Antibody variants at the surface of an acetyltransferase

An arginine on one helix of the target, an acetyltransferase, lay among the light-chain loops of the starting antibody Fv, where it took part in both packing and hydrogen bonds.

Target sequence: MNIDILKECIRVEVIGRDHKFSWRKALTRTRHNRRKYFMFWWRVACYLYAKGGFKRRFARRIEEKLHRQYDVEIPLTVTIGPGLNLAHLSGIAITENCIIGKNLHIKQGVTIGLRTPAAQALIQIGDKVDIGCNSSILGGKITIGDNVTVGAHALVTKSIPPDSVYINQITPLIKQKCRAL

Starting Fv: VH: EVQLVESGGGLVQPGGSLRLSCAASGFPVIISEMNWVRQAPGKGLEWVGEIGGELHEGTTHYAESVKGRFTISRDDSKNSLYLQMNSLKTEDTAVYYCARLYGYRMRRMPGLFEESPWGQGTTVTVSS VL: DIVMTQTPLSLSVTPGQPASISCKSSQSLTLEFTGTYLNWVLQKPGQSPQRLIYEASNRDSGVPDRFSGSGSGTDFTLKISRVEAEDVGVYYCMQDYDFPTFGQGTKLEIK

Backbone model:
């Protein structure tokens, strides 16, 4: 991640799409919004990690603080394009074996992970993907196309073509409890 | 299968140049942090340098002993990485390995392990 | 750079006996929530290095359970409960907290 990509991520994710980049404005926005605080520092940590040496050590301290404060596990090495939107900072885990495009929107309890430790795994996710709460995307080698919506409580283990909706069809069974005699 | 295969070693005179190749299979180099590590005859392992994944735009870092003389690059279309060695010195004589050195990093998903492959090595000899 | 110091530099062990290797780092490699950035690597005679232990105590796939790692902060230990002939080689500790650095190596030989 170079400085220009870092600024674009922060502009879109922290400041606002219709605004110019400003360090002062970014820091101001992080003071009053937990999601913006997380996004700012996670992106800064990714940038610092890439610089190596003392900056990498500092990036690990930032990552440690984020893991202490939030139930979100996203490695500093994962490839995620600008516009990542974490609707809730709870129960999120994303493997580094991903290439993720722009404007990913995910809710709480989402896992993007590996079925096996094999390095054959590569999870490719396109642009404008929306993943509902408590869903799991588990690769091997899978591709999720652009503009895909994954419904809540989904298990995805196969590729999904672009412009699709993936849902589980669930028919609930409702039984009335027996009354005590 | 995850594999790394180095090539391009040989005999070269001091001040000369040599280019090492590392062909990867079973995983994409483009998302991986890749490393070169060397071992002088009868000596221990010494880190030479790293190249970052796509998010890091392939940012490179080098050990002080080789900085300014060695350059790491990669070719994503060939799933390969390279070590260009210039202004070689006799102390650069070593077996050179490419490797992915990182271990498992995700604590929330125990039992998912990332492999740490090393190549077989290629020998570089710098002597008059 | 983070300096890694191994002791001993050489071990000669009777088959079936235990072995223990110490590794000390010049700074802490442990973060409470993100992990411990210490690995053990074995280079058998005539072979490439291979990772045995990651995050101080986790065995890689295929590594026998007679190998165990322990420690945190700056002090780490690799133990072999019963040394076998195939365990001969040079053992390195390696940190990946920042730019990787290796200990000097510990050569394990059979008496």
């Amino acid at each position: 991640m170079n400085i220009d990509i870092l600024k674009e991520c922060i502009r879109v994710e922290v400041i606002g799409r219709d605004h110019k980049f400003s360090w002062r404005k970014a820091l101001t926005r992080t003071r009053h919004n937990r999601r913006k605080y997380f996004m700012f520092w996670w992106r800064v940590a990714c940038y610092l990690y890439a610089k190596g040496g003392f900056k990498r050590r500092f990036a690990r301290r930032i990552e440690e603080k984020l893991h202490r404060q939030y139930d979100v596990e996203i490695p500093l090495t994962v490839t995620i394009g600008p516009g990542l939107n974490l609707a809730h900072l709870s129960g999120i885990a994303i493997t580094e074996n991903c290439i993720i495009g722009k404007n990913l929107h995910i809710k709480q309890g989402v896992t993007i992970g590996l079925r096996t430790p094999a390095a054959q795994a590569l999870i490719q996710i396109g642009d404008k993907v929306d993943i509902g709460c408590n869903s799991s995307i588990l690769g091997g080698k899978i591709t999720i196309g652009d503009n895909v919506t994954v419904g809540a409580h989904a298990l995805v283990t196969k590729s999904i073509p672009p412009d699709s909706v993936y849902i589980n069809q669930i028919t609930p069974l409702i039984k009335q409890k027996c009354r005590a005699l | 299968e995850v594999q790394l295969v180095e090539s391009g070693g040989g005999l070269v005179q001091p001040g000369g140049s040599l280019r090492l190749s590392c062909a990867a299979s079973g995983f994409p180099v483009i998302i991986s942090e890749m490393n070169w590590v060397r071992q002088a005859p009868g000596k221990g392992l010494e880190w030479v340098g790293e190249i970052g994944g796509e998010l890091h735009e392939g940012t490179t870092h080098y050990a002080e002993s080789v900085k300014g003389r060695f350059t790491i690059s990669r070719d994503d279309s060939k799933n390969s990485l390279y070590l260009q060695m210039n202004s070689l010195k006799t102390e650069d004589t070593a077996v050179y390995y490419c490797a992915r050195l990182y271990g498992y990093r995700m604590r929330r998903m125990p039992g998912l392990f990332e492999e740490s492959p090393w190549g077989q090595g290629t020998t570089v000899t710098v002597s008059s | 750079d983070i300096v890694m110091t191994q002791t001993p530099l050489s071990l000669s062990v009777t088959p079936g006996q235990p072995a223990s290797i110490s590794c000390k780092s010049s700074q802490s490699l442990t973060l409470e929530f993100t992990g411990t950035y210490l690995n053990w690597v074995l280079q058998k005679p005539g072979q490439s290095p291979q990772r045995l232990i990651y995050e101080a105590s986790n065995r890689d796939s295929g590594v026998p359970d007679r190998f165990s790692g322990s420690g945190s902060g700056t002090d780490f230990t690799l133990k072999i409960s019963r040394v076998e002939a195939e365990d001969v080689g040079v053992y390195y500790c390696m940190q990946d907290y920042d730019f990787p650095t290796f200990g000097q190596g510990t050569k394990l030989e059979i008496k």

All structures and binding effects described here came from computation rather than measurement. Antibody residues are marked HC (heavy chain) or LC (light chain), and all others, including that arginine, Arg60, belong to the target. Numbering is sequential along each chain. Each step was compared with the parent sequence, the best design at that point.

With the starting Fv as the baseline, LC Phe33→Tyr raised predicted affinity and was carried forward. Both rings at this CDR-L1 position packed against Glu64, His67 and Arg68, and the backbone hydrogen bond to Glu64 persisted. Elsewhere, HC Leu55 gained contact with Thr77 and HC Arg108 lost a salt bridge to Glu73. The new hydroxyl had no evident partner, so the contacts did not explain the gain.

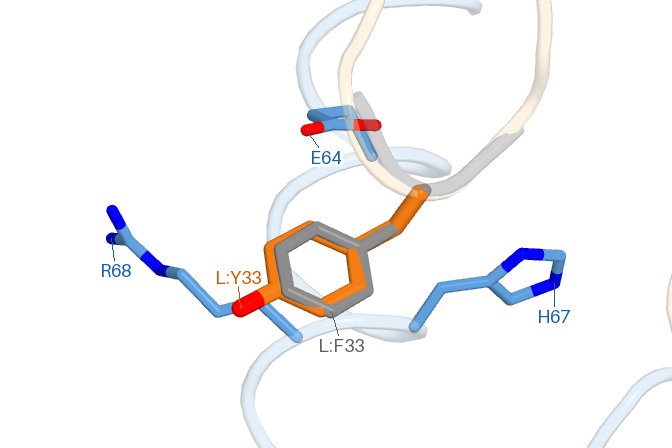
LC Phe33→Tyr beside Glu64, His67 and Arg68, with the old side chain in gray, the new one in orange and target residues in blue. The close-ups each come from a single predicted structure, whose polar contacts are dashed; the text goes by what most predictions agree on, which may be fewer bonds.

Incorporating LC Phe99→Tyr was predicted to reduce affinity. The CDR-L3 phenylalanine rested against Gly52, Gly53 and Arg56. Tyrosine hydrogen-bonded to the Gly53 backbone but gave up the Arg56 contact, and LC Asp98 lost its own bond to Gly53. The hydroxyl may have merely traded one hydrogen bond for another at a cost in packing.

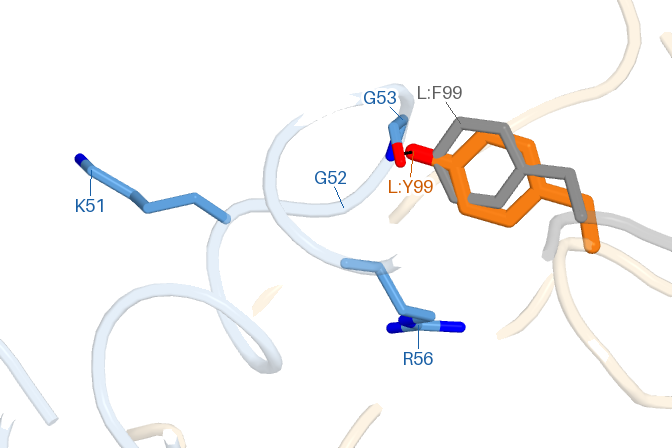
LC Phe99→Tyr with target Lys51, Gly52, Gly53 and Arg56.

The sequence containing LC Tyr37→His was modelled to bind more loosely. This CDR-L1 tyrosine both packed against Arg60 and hydrogen-bonded to it, whereas the shorter histidine only grazed it, probably for lack of reach. Nearby, LC Thr34 lost packing and a hydrogen bond with Glu64.

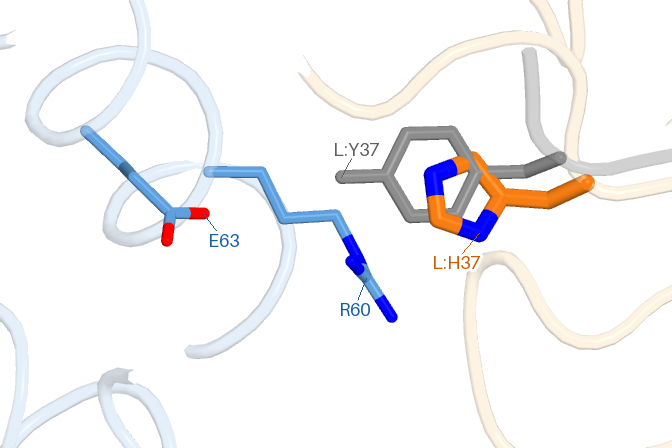
LC Tyr37→His with target Arg60 and Glu63.

Relative to the parent sequence, LC Tyr37→Glu sharply lowered predicted affinity. A carboxylate could in principle pair with Arg60, but it offers no ring for the arginine to lie against. The variant could not be placed reliably on the target, so this explanation remained tentative.

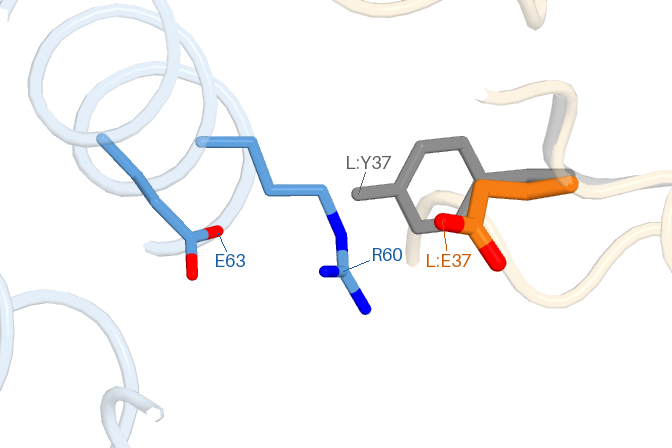
LC Tyr37→Glu, superimposed on the parent pose, with target Arg60 and Glu63.

Incorporating LC Tyr33→Glu + LC Tyr37→Lys greatly reduced computed affinity. Both new residues still packed against the same partners, but LC Glu33 sat close to Glu64, and LC Lys37 sat close to Arg60 without the former hydrogen bond. Like-charge repulsion was plausible at both positions, although their contributions could not be separated.

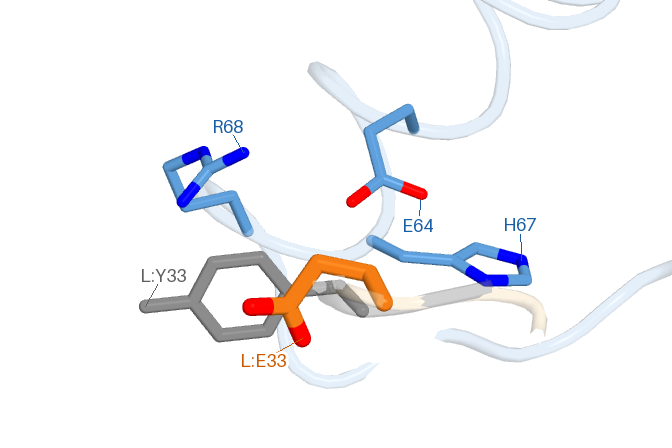
LC Tyr33→Glu with target Glu64, His67 and Arg68.

The sequence containing HC Tyr104→Phe + LC Thr34→Ala was predicted to bind more loosely. In CDR-H3, phenylalanine kept the contact with Glu96 and added Pro75. In CDR-L1, threonine had packed against Glu63, Glu64 and His67 and bonded to Glu64 through both backbone and side chain, while alanine retained only packing with Glu64. That loss seemed the likelier cause, though neither mutation was tested alone.

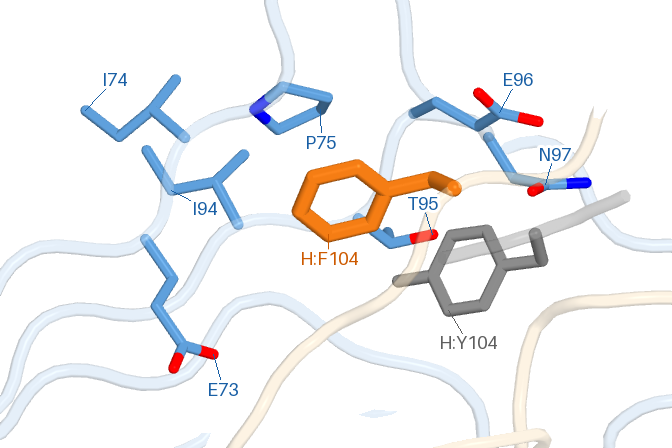
HC Tyr104→Phe with target residues including Pro75, Thr95 and Glu96.

Against the parent sequence, LC Glu32→Asp kept predicted affinity near baseline and was not retained. Either CDR-L1 residue bonded to Glu64 through its backbone and placed a negative charge near it. Shortening the side chain thus preserved both the bond and the likely repulsion.

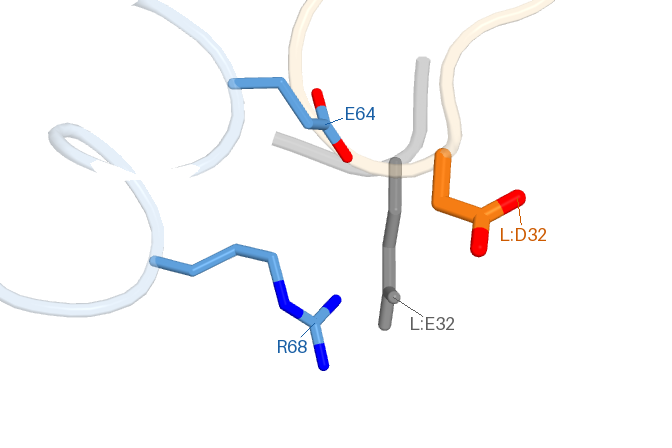
LC Glu32→Asp with target Glu64 and Arg68.

Incorporating HC Val29→Leu + HC Leu55→Ala boosted predicted affinity, and both mutations entered the parent sequence. HC position 29, in CDR-H1, made no consistent target contact before or after. In CDR-H2, alanine gave up leucine's packing with Met1 but stayed against Thr77, Val78 and Thr79 and kept its backbone bonds to Met1 and Thr79. New contacts of HC Ile30 with Ile99 and HC Glu54 with Thr79 suggested that the loops had settled differently, through either mutation or both.

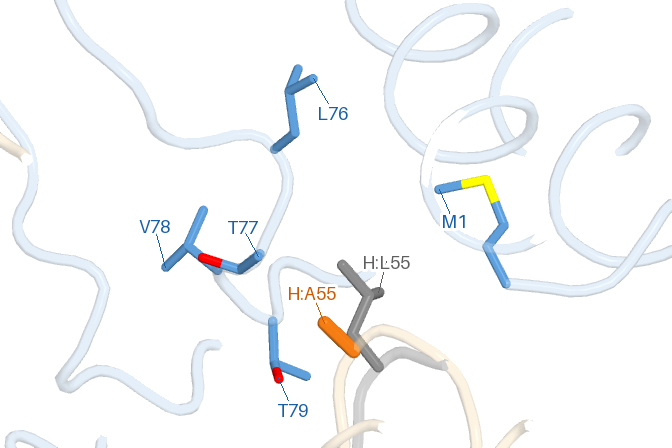
HC Leu55→Ala with target Met1 and Leu76 through Thr79.

The sequence containing HC Gly26→Ala + HC Arg108→Leu bound about as tightly in the model and was set aside. HC position 26, in CDR-H1, stayed at the fringe near Gln120. In CDR-H3, leucine gave up salt bridges to Asp71 and Glu73 but kept the backbone bond to Glu73 and packed against Glu73 and Ala93. A new salt bridge from HC Arg100 to Glu96 and a hydrogen bond from HC Tyr102 to Arg56 may have helped offset the loss.

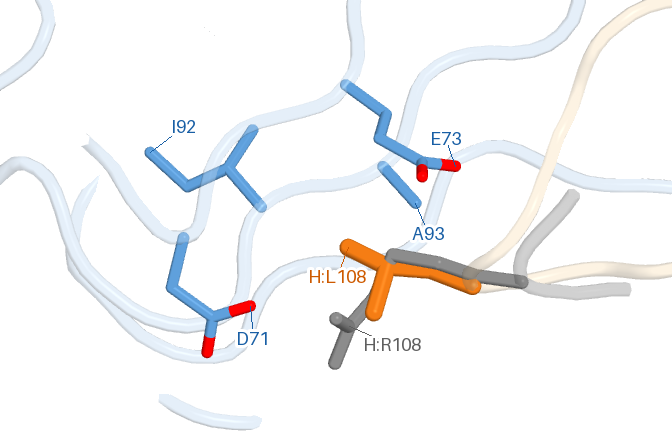
HC Arg108→Leu with target Asp71, Glu73, Ile92 and Ala93.

With the parent sequence as the baseline, HC Arg105→Asn + LC Leu31→Ile lowered predicted affinity by a large margin. The CDR-H3 arginine had no stable target contact, while the CDR-L1 leucine lay against Arg60 and Glu64. A β-branched isoleucine might fit poorly there, or asparagine might alter the heavy-chain loop. No dependable model of the complex emerged to distinguish these possibilities.

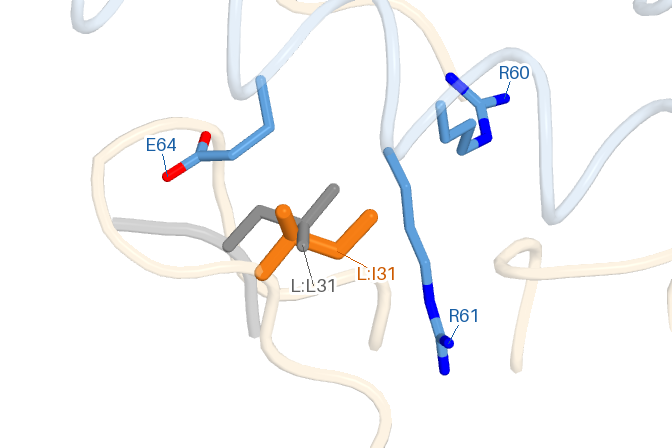
LC Leu31→Ile, superimposed on the parent pose, with target Arg60, Arg61 and Glu64.

Incorporating HC Ala55→Thr + HC Tyr104→Thr did not appreciably alter computed affinity, so the parent sequence stood. HC Thr55 added a side-chain hydrogen bond to Thr79 but lost alanine's packing and its backbone bond to Met1. HC Thr104 only brushed Glu96, against which the tyrosine had packed. The new bond may have balanced these losses, or the lost contacts may have contributed little.

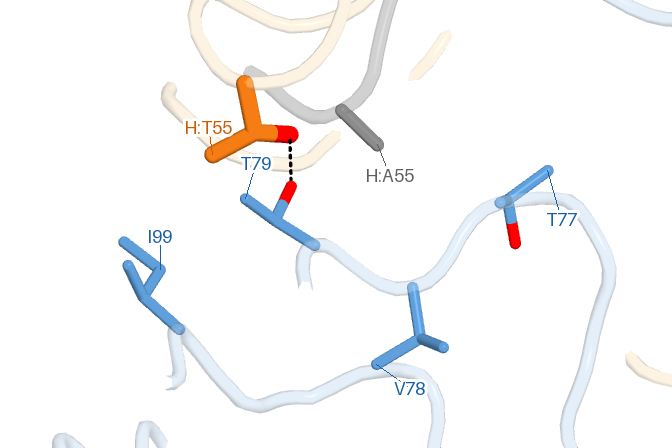
HC Ala55→Thr with target Thr77, Val78, Thr79 and Ile99.

The sequence containing HC His56→Tyr + HC Arg105→Ile was expected to bind more loosely. In CDR-H2, tyrosine preserved the packing with Tyr49, Ala50 and Thr77 but lost histidine's hydrogen bond to the Leu76 backbone. HC Ile105 made only marginal contact with Glu73. Loss of a well-placed ring nitrogen was a plausible cause, although removing the arginine could also have mattered.

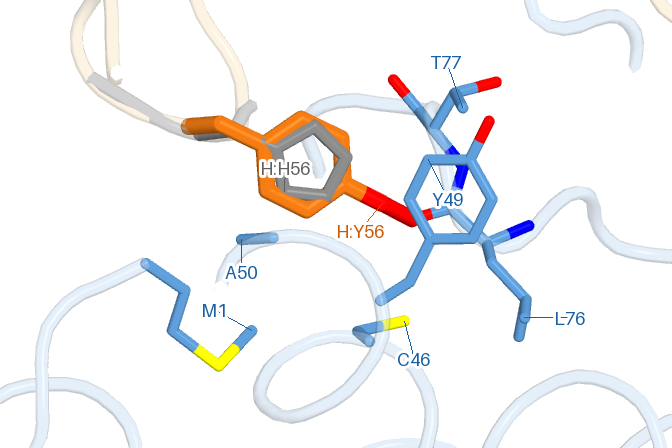
HC His56→Tyr with target residues including Tyr49, Ala50, Leu76 and Thr77.

Compared with the parent sequence, HC Phe113→Trp left predicted affinity near baseline and was not adopted. The CDR-H3 phenylalanine had skimmed Ala119, and tryptophan skimmed Glu96 instead. Neither ring engaged the target closely, which probably explained why the added bulk brought no benefit.

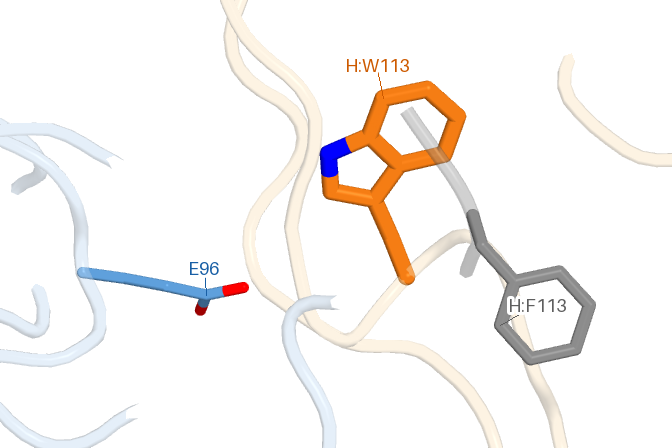
HC Phe113→Trp near target Glu96, with the parent antibody superimposed on the new pose.

Incorporating HC Gly52→Leu + HC Gly103→Ser boosted predicted affinity, and both mutations were kept. Leucine gave CDR-H2 a nonpolar contact with Ala50 where glycine had made no lasting contact. In the same loop, HC His56 gained packing with Cys46 and a bond to the Met1 backbone, and HC Glu57 gained a bond to the Asn2 backbone, while HC Glu54 lost its packing with Thr79. In CDR-H3, serine lost glycine's faint contact with Glu96. The contacts pointed toward the leucine, but this step did not exclude an effect of serine on loop shape.

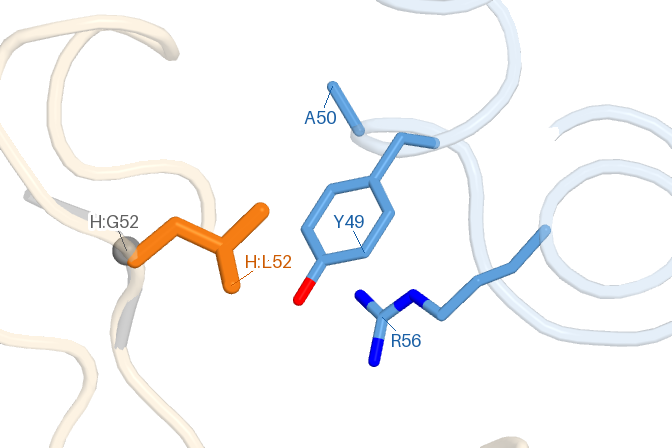
HC Gly52→Leu with target Tyr49, Ala50 and Arg56.

The sequence containing HC Glu57→Asp + LC Pro100→Ala was predicted to bind with essentially unchanged tightness and was not carried forward. The shorter acid kept the bond to the Met1 backbone but lost the bond to Asn2 and the packing with Met1 and Ile5, and HC His56 lost its bond to Met1. LC position 100, in CDR-L3, had no steady partner in either form. New packing of HC Glu33 with Tyr49 and HC Glu54 with Thr79 may have compensated.

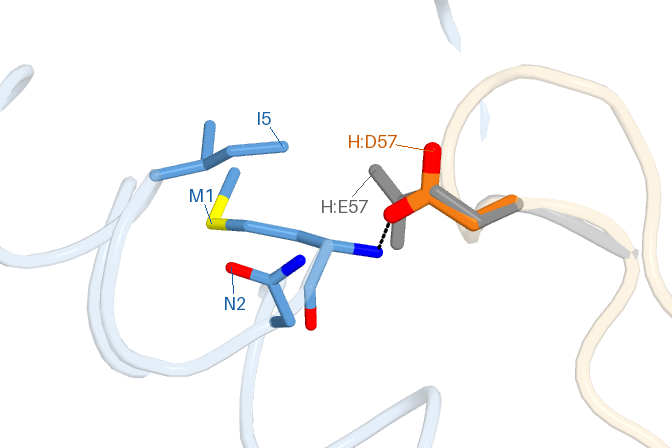
HC Glu57→Asp with target Met1, Asn2 and Ile5.

The best design of the series combined LC Phe33→Tyr + HC Val29→Leu + HC Leu55→Ala + HC Gly52→Leu + HC Gly103→Ser. It ranked far above the starting Fv in predicted binding, and its interface was modelled with confidence.

Final Fv: VH: EVQLVESGGGLVQPGGSLRLSCAASGFPLIISEMNWVRQAPGKGLEWVGEILGEAHEGTTHYAESVKGRFTISRDDSKNSLYLQMNSLKTEDTAVYYCARLYSYRMRRMPGLFEESPWGQGTTVTVSS VL: DIVMTQTPLSLSVTPGQPASISCKSSQSLTLEYTGTYLNWVLQKPGQSPQRLIYEASNRDSGVPDRFSGSGSGTDFTLKISRVEAEDVGVYYCMQDYDFPTFGQGTKLEIK

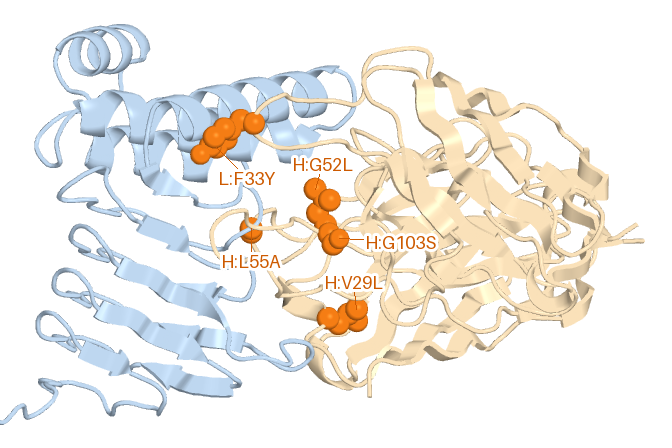
The final complex, with the target in pale blue, the antibody in pale orange and the side chains that differ from the start as orange spheres.

Overall, the predictions favored a light chain that met the charged helix from Arg60 to Arg68 largely with neutral side chains. The clearest preference was for LC Tyr37, with its ring and hydrogen bond at Arg60. Tyrosine was also preferred to phenylalanine at LC position 33, and the reverse held at LC position 99, over Gly52 and Gly53. Paired mutations gave less direct support to LC Leu31 and the hydroxyl of LC Thr34, both against Glu64.

On the heavy chain, again on paired evidence, the predictions favored HC Leu52 against Ala50, a small residue at HC position 55 beside Thr79, and HC His56 bonding to the target backbone, accompanied by HC Leu29 and HC Ser103 outside the direct contacts. They were more tolerant at HC positions 57, 108 and 113. They disfavored replacing LC Tyr37, introducing like charges beside Arg60 and Glu64, and the mutation pairs that removed HC Arg105 or the hydrogen bonds of LC Thr34 and HC His56.